The target is the thioredoxin domain of Arabidopsis thaliana protein disulfide isomerase-like 1-5: LQEDRPEQQSEAETVSKAQRIVLELNGDYTKRVIDGNEFVMVLGYAPWCARSAELMPRFAEAATALKEIGSSVLMAKIDGDRYSKIASELEIKGFPTLLLFVNGTSLTYNGGSSAEDIVIWVQKKTG

The starting binder is an antibody Fv, numbered sequentially along each chain: VH: QITLKESGPTLVKPTQTLTLTCTVSGFSLTKYRVHWIRQPPGKALEWLGVITLAGNAYYNAAFMSRLTITKDNSKNQVVLTMNNMDPVDTATYYCARYSTDIMALDYWGQGTLVTVSS VL: DIQMTQSPSSLSASVGDRVTITCKASQDIRKWLAWYQQKPGKAPKLLIYDAYTRATGVPDRFSGSGYGTDFTFTISSLQPEDIATYFCQQRWSYTLTFGQGTKLEIK

Here is the predicted structure of the unmutated complex.
């Protein structure tokens, strides 16, 4: 809430800001986050994967939209190559993978790659 | 002076295990990923797999039960192991460097022909 | 797997001709396509990435275009040294796939 001029921000700045509300997970932290929240959507990515790289900004836009409408879903991401043991335990078998954890049990997202597609699906599953 | 060179046996009998070594120079395996690709005589290139910076390997599903890719960063070596070779696996085997900046295979080794014959 | 289909499979042309090769992806790969040249007996060489961007040192006669599923590779004025097989390759997925190749000959 320290920013006082949102209408003057460039699209690049807006996307960068939205990416900061997506929680970056690691090996030590991931289980606690998933078990401690009713709804957690996890993007399993690899930084060298073009499809992952193009999805990341859309996922961040979805996170912003869900927060603005009052959704309780925690939006998170994990580098599944760097943290491959945890990724395997979460059943992230390729990149990108989107999973919604509902009280620790995952649902796989197989929808479109736009922020709107993600938002609509998440609302259906959590609403 | 970026180079990759494949080395190993050129003749293997059916059912044997193939081991190929890719020795790299002019770049670090801590900064670039390496892929293995093969080309049967007169046929298309087939992607086999990649070894990442983290040392994890990802494989073509058609071959993953028979493939292992490992690396040793300090020796500048990437090793391909392929079990249960068959005459249809006769091919030229290449290693190639993947550049994340351009997201393409920008340098290839010269390849080594491996013949699988009884 | 994303299938890459090239057309034609072989092509004969004269020096100075404009040559066009096409590549079709089985699904939308955006711009994430590369073209390689493989001269007889040699390893492939990267010519084009991001569908249209020439790699360093690649002559201006080589160009690429396309987006989504349909891609085109063009040699604007064929030279004798361009005898080769040309391959497209997608990198949308981290599991790479190649087109079957187009063999180009000089008639």
């Amino acid at each position: 809430l320290q920013e006082d001029r949102p209408e003057q921000q460039s699209e690049a700045e807006t996307v960068s800001k939205a990416q900061r509300i997506v929680l970056e997970l690691n090996g030590d932290y991931t289980k606690r986050v998933i078990d401690g929240n009713e709804f957690v959507m996890v993007l399993g990515y690899a930084p060298w994967c073009a499809r992952s790289a193009e999805l990341m900004p859309r996922f961040a836009e979805a996170a912003t939209a869900l927060k603005e409408i009052g959704s309780s879903v925690l939006m998170a991401k994990i580098d599944g190559d760097r943290y491959s043991k945890i990724a395997s335990e979460l059943e992230i078998k390729g990149f990108p993978t989107l999973l919604l954890f509902v009280n620790g049990t995952s649902l796989t997202y197989n929808g479109g790659s736009s922020a709107e597609d993600i938002v609509i699906w998440v609302q259906k599953k959590t609403g | 002076q970026i180079t990759l060179k494949e080395s190993g046996p050129t003749l293997v009998k059916p059912t044997q295990t193939l081991t190929l070594t890719c020795t790299v120079s002019g770049f670090s395996l801590t900064k670039y990923r390496v892929h293995w690709i093969r080309q049967p005589p007169g046929k298309a290139l087939e992607w086999l797999g990649v070894i990442t910076l983290a040392g994890n390997a990802y494989y073509n599903a058609a071959f993953m039960s028979r493939l292992t890719i490992t690396k040793d960063n300090s020796k500048n070596q990437v090793v391909l192991t392929m079990n249960n070779m068959d005459p249809v696996d006769t091919a030229t085997y290449y290693c190639a460097r993947y550049s994340t900046d351009i997201m393409a295979l920008d340098y290839w080794g010269q390849g080594t022909l491996v013949t699988v014959s009884s | 797997d994303i299938q890459m289909t090239q057309s034609p499979s072989s092509l004969s042309a004269s020096v100075g001709d404009r040559v066009t090769i096409t590549c079709k992806a089985s699904q939308d790969i955006r711009k994430w396509l590369a073209w390689y040249q493989q001269k007889p007996g040699k390893a492939p060489k990267l010519l084009i990435y991001d569908a249209y961007t020439r790699a360093t040192g690649v002559p201006d006669r080589f160009s690429g275009s396309g987006y989504g599923t349909d891609f085109t590779f063009t040699i604007s004025s064929l030279q004798p040294e361009d005898i080769a097989t040309y391959f497209c390759q997608q990198r949308w997925s981290y599991t790479l796939t190649f087109g079957q190749g187009t063999k180009l000959e000089i008639k």

The site spans target loop residues, including W48, D81 and F95, and a helix bearing A50, R51 and E54. Heavy-chain R33, T52 and Y58 gather around target W48 with light-chain Y94, while heavy-chain T52, N56 and Y58 hydrogen-bond to target D81. Light-chain R30, W32 and W92 meet the helix, as does heavy-chain M103. All structures and binding changes here are computed predictions, with no measurement to confirm them.

What does light-chain W32Y, in CDR-L1, do to the starting design?

The mutant comes out ahead in the prediction and becomes the current lead. Like tryptophan, tyrosine rests against target A50 and E54 and hydrogen-bonds to E54, so a smaller ring seems sufficient. Heavy-chain M103 loses its contact with target A50, and the contacts do not explain the gain.

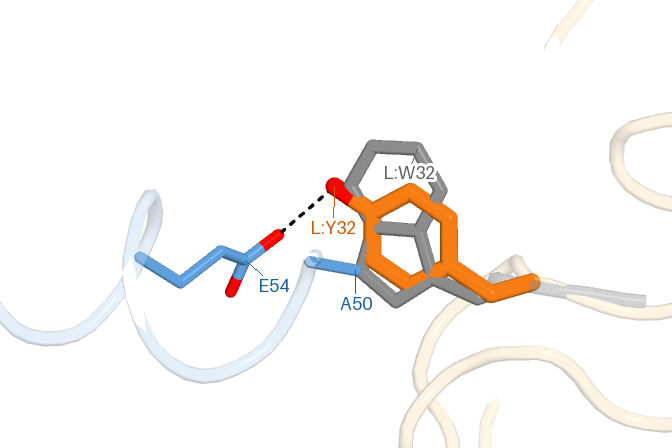
Light-chain W32Y is shown with target A50 and E54, the old side chain in gray, the new in orange and target residues in blue. Only one of the repeated predictions is pictured each time, with dashes for its possible hydrogen bonds; the discussion ignores those that don't recur across predictions.

How does light-chain Y32M compare with the current lead?

It is predicted to be deleterious, so tyrosine stays. Methionine still touches target A50 but gives up the packing and hydrogen bond with E54. Tryptophan and tyrosine each offer a ring and a donor for that carboxylate, which is probably what methionine lacks.

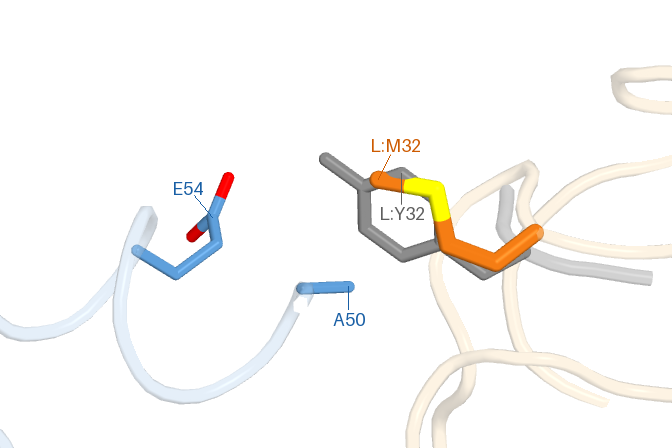
Light-chain Y32M is shown beside target A50 and E54.

What follows from heavy-chain N56R, in CDR-H2?

This mutant falls far behind in the prediction. Asparagine hydrogen-bonds to the backbone and side chain of target D81 and to target S84, whereas the arginine mutant cannot be placed reliably. A positive charge might seem apt near aspartate, but these bonds likely depend on the short reach of the amide.

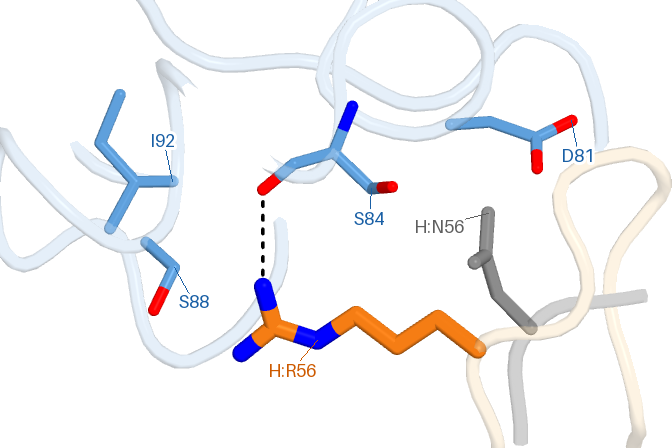
Heavy-chain N56R is shown with target D81, S84, S88 and I92.

How do light-chain R30E and Y32P fare together in CDR-L1?

The pair is predicted to be strongly deleterious, and no dependable binding arrangement emerges. In the current lead, light-chain R30 forms a salt bridge with target E54 and light-chain Y32 donates a hydrogen bond to it. Glutamate could repel that acid, and proline removes the donor and may distort the loop, but their effects cannot be separated.

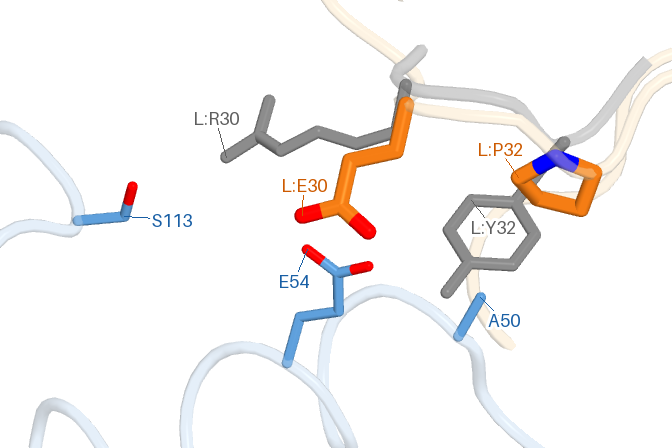
Light-chain R30E and Y32P are overlaid on the current lead's pose, with target A50, E54 and S113.

What happens when heavy-chain T52Y and Y58R, in CDR-H2, join light-chain W92V, in CDR-L3?

The combination comes out far behind in the prediction, with its position on the target uncertain. Heavy-chain T52 and Y58 ordinarily touch target W48 and hydrogen-bond to D81, while light-chain W92 covers target A50, R51 and E54. Crowding near the aspartate and loss of aromatic surface are plausible causes, though no single mutation can be blamed.

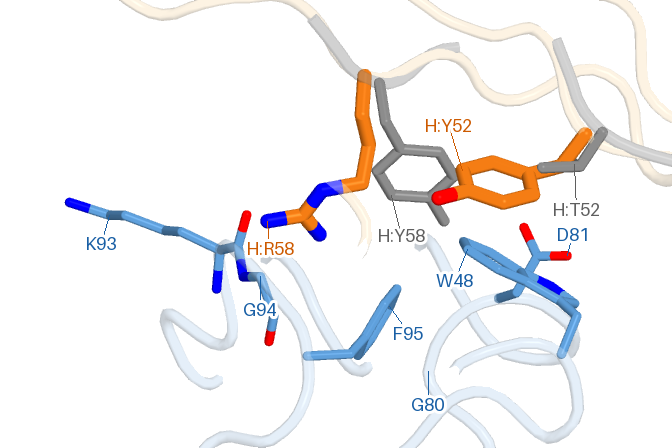
Heavy-chain Y58R and T52Y are overlaid on the current lead's pose, with target W48, G80, D81, K93, G94 and F95.

Where does a mutant with heavy-chain T52K and N56K plus light-chain W92Y land?

It lands far behind in the prediction and yields no trustworthy model of the complex. The lysines replace short polar groups bonded to target D81 and may be too long for that space. Light-chain position 92 stays aromatic, and this combination cannot show whether tyrosine alone would be tolerated there.

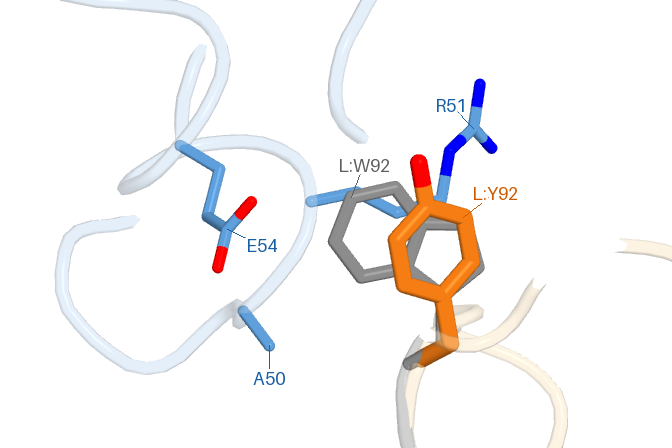
Light-chain W92Y is overlaid on the current lead's pose, with target A50, R51 and E54.

What is the effect of pairing heavy-chain R33I, in CDR-H1, with light-chain Y94F, in CDR-L3?

The predicted effect is deleterious. Isoleucine touches target W48 as arginine does, but phenylalanine keeps only W48 from tyrosine's contacts with target W48, G94 and F95. The binder shifts: heavy-chain A54 and Y98 gain contacts with target D81 and W48, respectively, while heavy-chain N56 loses its bond to target S84 and heavy-chain Y58 its packing against target D81 and F95. Either mutation could drive the movement.

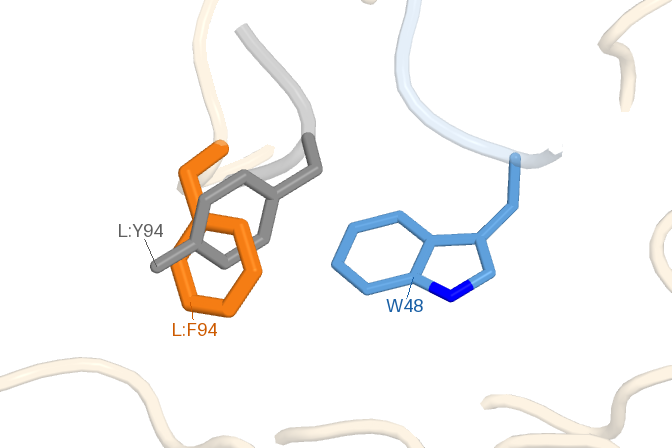
Light-chain Y94F is shown with target W48, the old binder overlaid on the new pose.

How does heavy-chain Y58R behave on its own?

It is predicted to be strongly deleterious. Tyrosine lies against target W48, D81 and F95 and hydrogen-bonds to D81, while with arginine the binder has no convincing placement. A flexible cation apparently cannot replace a ring that fits against aromatic neighbours and presents a hydroxyl to the acid.

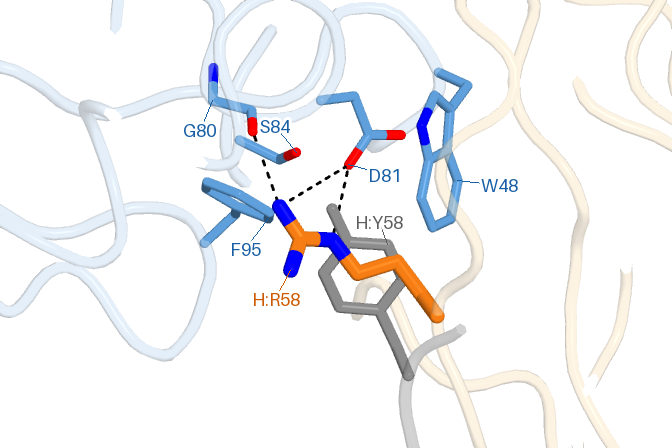
Heavy-chain Y58R is shown with target W48, G80, D81, S84 and F95.

And what of a small polar residue there, heavy-chain Y58N?

This too comes out far behind in the prediction. Asparagine only grazes target G80, D81 and S84, and the binder moves. Heavy-chain R33 gains a salt bridge to target D81, and heavy-chain W47 and Y98 engage target W48. However, heavy-chain T52 loses its packing against target W48 and its bond to D81, and heavy-chain N56 releases that aspartate's backbone. The tyrosine ring seems to hold its neighbours in register.

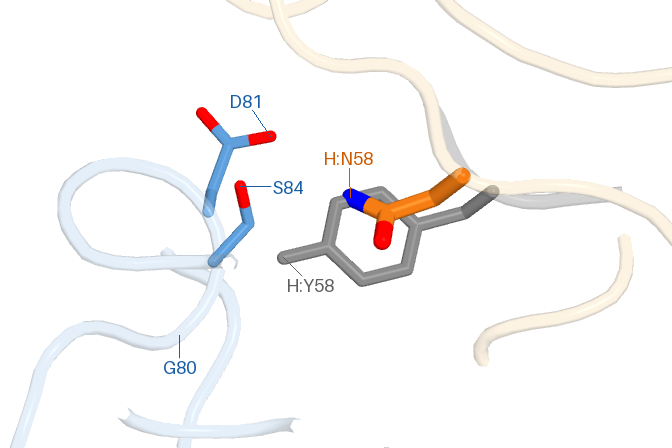
Heavy-chain Y58N is shown with target G80, D81 and S84, the old binder overlaid on the new pose.

What does light-chain W92E do beside target R51?

The mutation is predicted to be strongly deleterious, leaving the binding mode unresolved. Tryptophan spreads over target A50, R51 and E54, with a backbone-to-backbone hydrogen bond to R51. Glutamate could in principle pair with the arginine, but probably sacrifices too much surface and may be repelled by target E54.

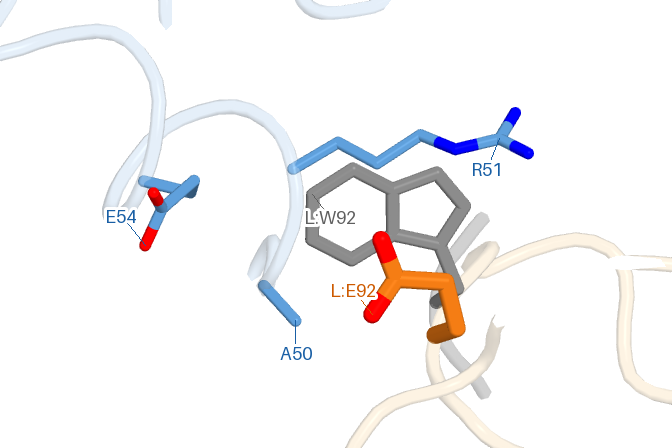
Light-chain W92E is shown with target A50, R51 and E54.

How does the design respond to heavy-chain R33W?

The change is predicted to be neutral and is not kept. Tryptophan leans on target W48 just as arginine does, suggesting that this contact needs no positive charge and gains little from a large ring.

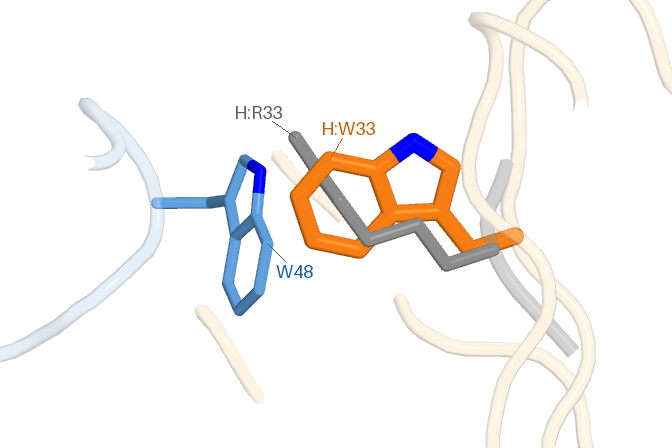
Heavy-chain R33W is shown beside target W48.

What comes of combining heavy-chain Y98Q, in CDR-H3, with light-chain W92F?

The mutant comes out ahead in the prediction, and both mutations enter the current lead. Phenylalanine preserves the packing against target A50, R51 and E54 and the backbone bond to R51. Neither residue at heavy-chain position 98 makes a consistent target contact here. Light-chain Q27 gains a hydrogen bond to target R51, and light-chain R30 adds packing against target E54. The smaller ring may let CDR-L1 settle closer, but neither mutation is tested alone.

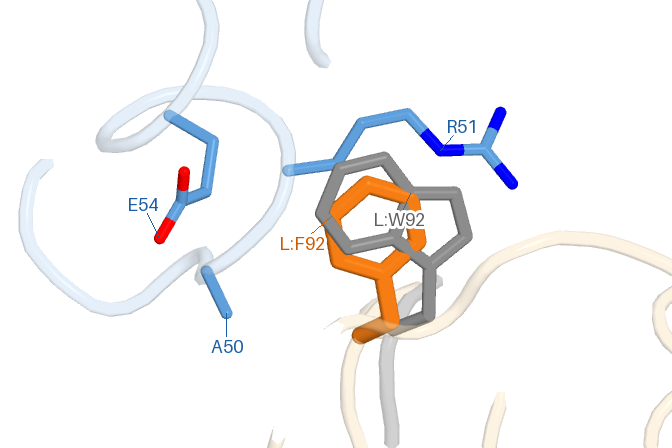
Light-chain W92F is shown with target A50, R51 and E54.

How do light-chain Y32R and Y94A compare with the current lead?

Together they fall far behind in the prediction, without a reliable docked structure. They remove the tyrosine that meets target A50 and E54 and the one that covers target W48, G94 and F95. Lost aromatic packing is a likely cause, though each mutation's share is unknown.

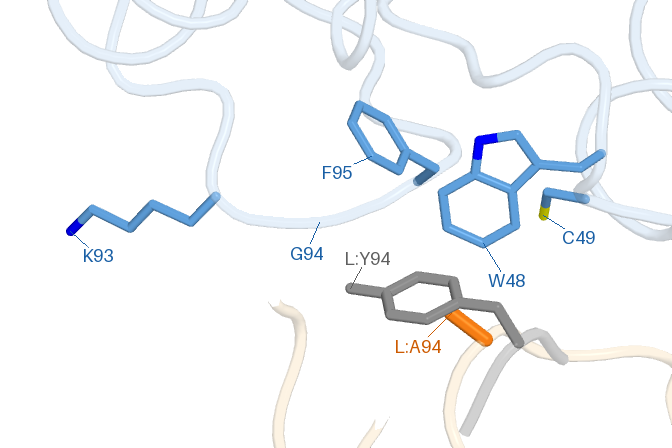
Light-chain Y94A is overlaid on the current lead's pose, with target W48, C49, K93, G94 and F95.

What happens with light-chain R30Y?

It is predicted to be deleterious. Tyrosine still touches target E54 but cannot form arginine's salt bridge, and light-chain Y94 loses contact with target G94. Charge pairing appears to contribute something here that packing alone does not.

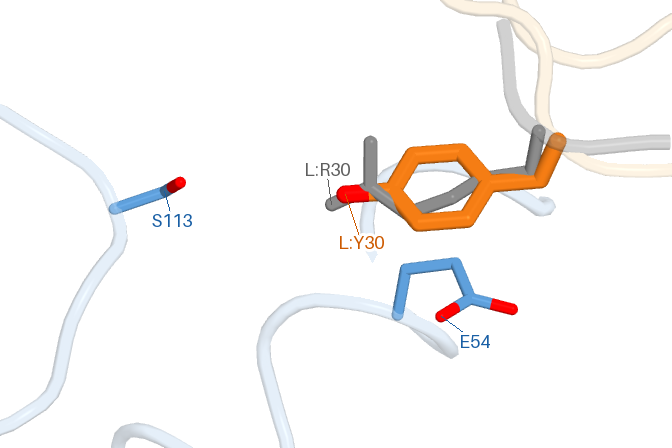
Light-chain R30Y is shown with target E54 and S113.

Where do heavy-chain T100Y and M103L, both in CDR-H3, leave the design?

It comes out about level in the prediction, so the current lead stands. Heavy-chain position 100 has no persistent target contact with either residue. Leucine only brushes target W48, where methionine now sits against it, hinting that this contact has some latitude.

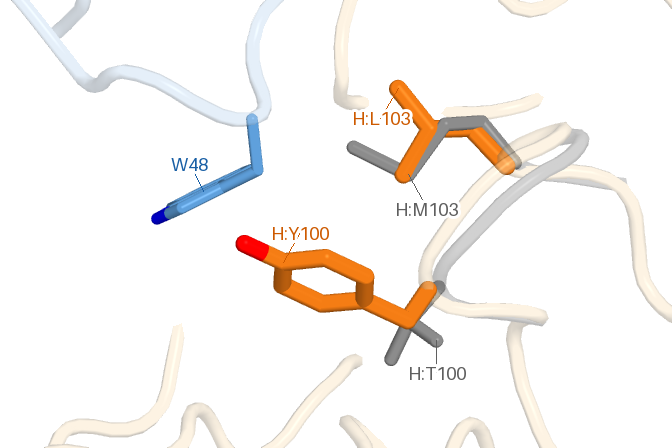
Heavy-chain M103L and T100Y are shown with target W48.

What do heavy-chain R33L, T52S and A54Y do together?

They are predicted to be beneficial, and all three join the current lead. Leucine maintains the contact with target W48. Serine keeps threonine's contact with W48 and hydrogen bond to target D81, though not its packing against D81. In CDR-H2, where alanine scarcely reaches that aspartate, tyrosine lies against target D81 and R82. Light-chain Y94 loses contact with target G94. The added aromatic surface could explain the gain, but credit belongs to the set.

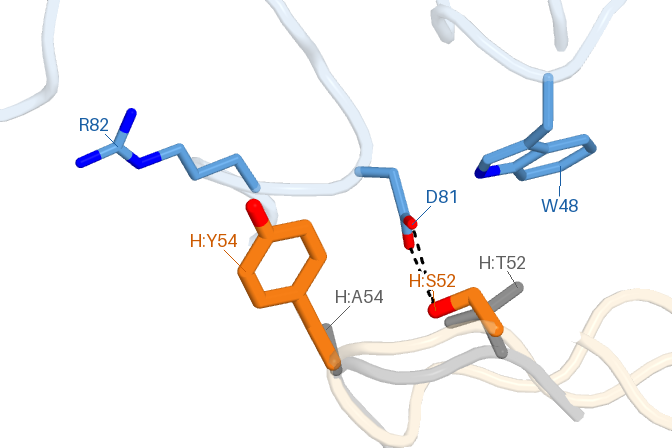
Heavy-chain T52S and A54Y are shown with target W48, D81 and R82.

How does light-chain R30E fare alongside light-chain Y94N?

The mutant comes out behind in the prediction and is dropped. Glutamate trades the salt bridge with target E54 for a hydrogen bond to target S113. Asparagine touches target F95 and bonds to its backbone, but lacks tyrosine's contacts with target W48 and C49.

Nearby, light-chain K31 takes up a salt bridge with target E54 and light-chain Y32 reaches target R51, while light-chain D50 brings a like charge close to target E54. Heavy-chain S52 leaves target W48, and the hydrogen bonds from heavy-chain N56 to target S84 and from light-chain Q27 to target R51 disappear. The new contacts apparently fail to offset the losses.

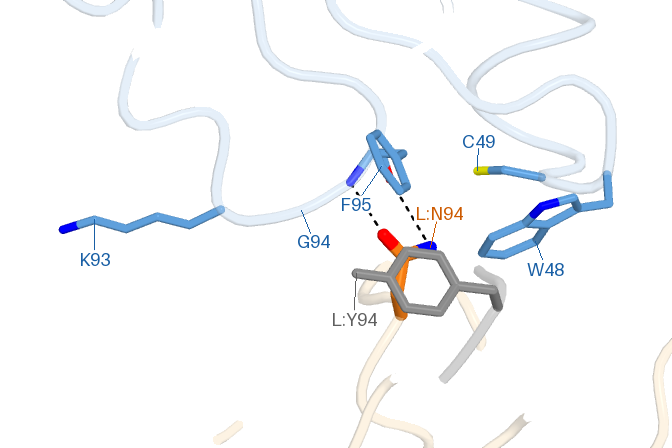
Light-chain Y94N is shown with target W48, C49, K93, G94 and F95.

The best design overall carries heavy-chain R33L, T52S, A54Y and Y98Q with light-chain W32Y and W92F. It comes out far ahead of the start in the prediction, and its interface is modelled with confidence.

Its sequence is: VH: QITLKESGPTLVKPTQTLTLTCTVSGFSLTKYLVHWIRQPPGKALEWLGVISLYGNAYYNAAFMSRLTITKDNSKNQVVLTMNNMDPVDTATYYCARQSTDIMALDYWGQGTLVTVSS VL: DIQMTQSPSSLSASVGDRVTITCKASQDIRKYLAWYQQKPGKAPKLLIYDAYTRATGVPDRFSGSGYGTDFTFTISSLQPEDIATYFCQQRFSYTLTFGQGTKLEIK

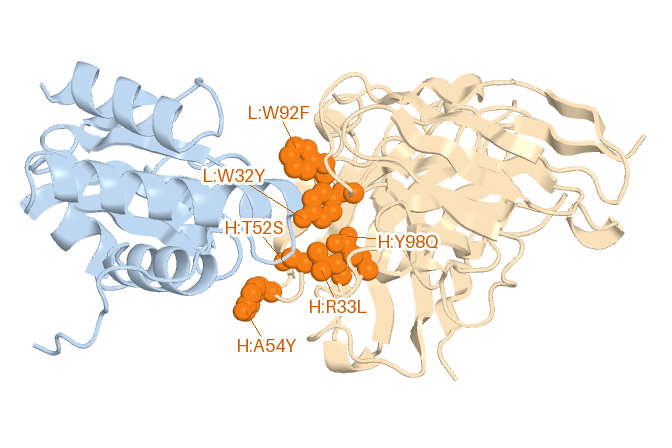
The whole final complex is shown with the target in pale blue, the binder in pale orange and side chains that differ from the start as orange spheres.

Around target W48, D81 and F95, the predictions favor aromatic packing combined with short hydrogen-bonding groups. Heavy-chain Y58 and N56 have the clearest support, accompanied by serine or threonine at heavy-chain 52. Tyrosines at light-chain 94 and heavy-chain 54 are also favored, on evidence from combined mutations only. Heavy-chain 33 is more permissive, meeting target W48 with arginine, tryptophan or leucine. In the final model, heavy-chain Q98 bonds to the backbone of target W48, and heavy-chain M103 covers target W48, C49 and A50.

Along the target helix, the predictions favor arginine at light-chain 30 to pair with target E54, an aromatic hydrogen-bond donor at light-chain 32, preferably tyrosine, and phenylalanine or tryptophan at light-chain 92 to cover target A50, R51 and E54. They disfavor long cations in place of the CDR-H2 residues bonded to target D81, acids close to target E54, and stripping the rings from heavy-chain 58 or light-chain 32, 92 and 94.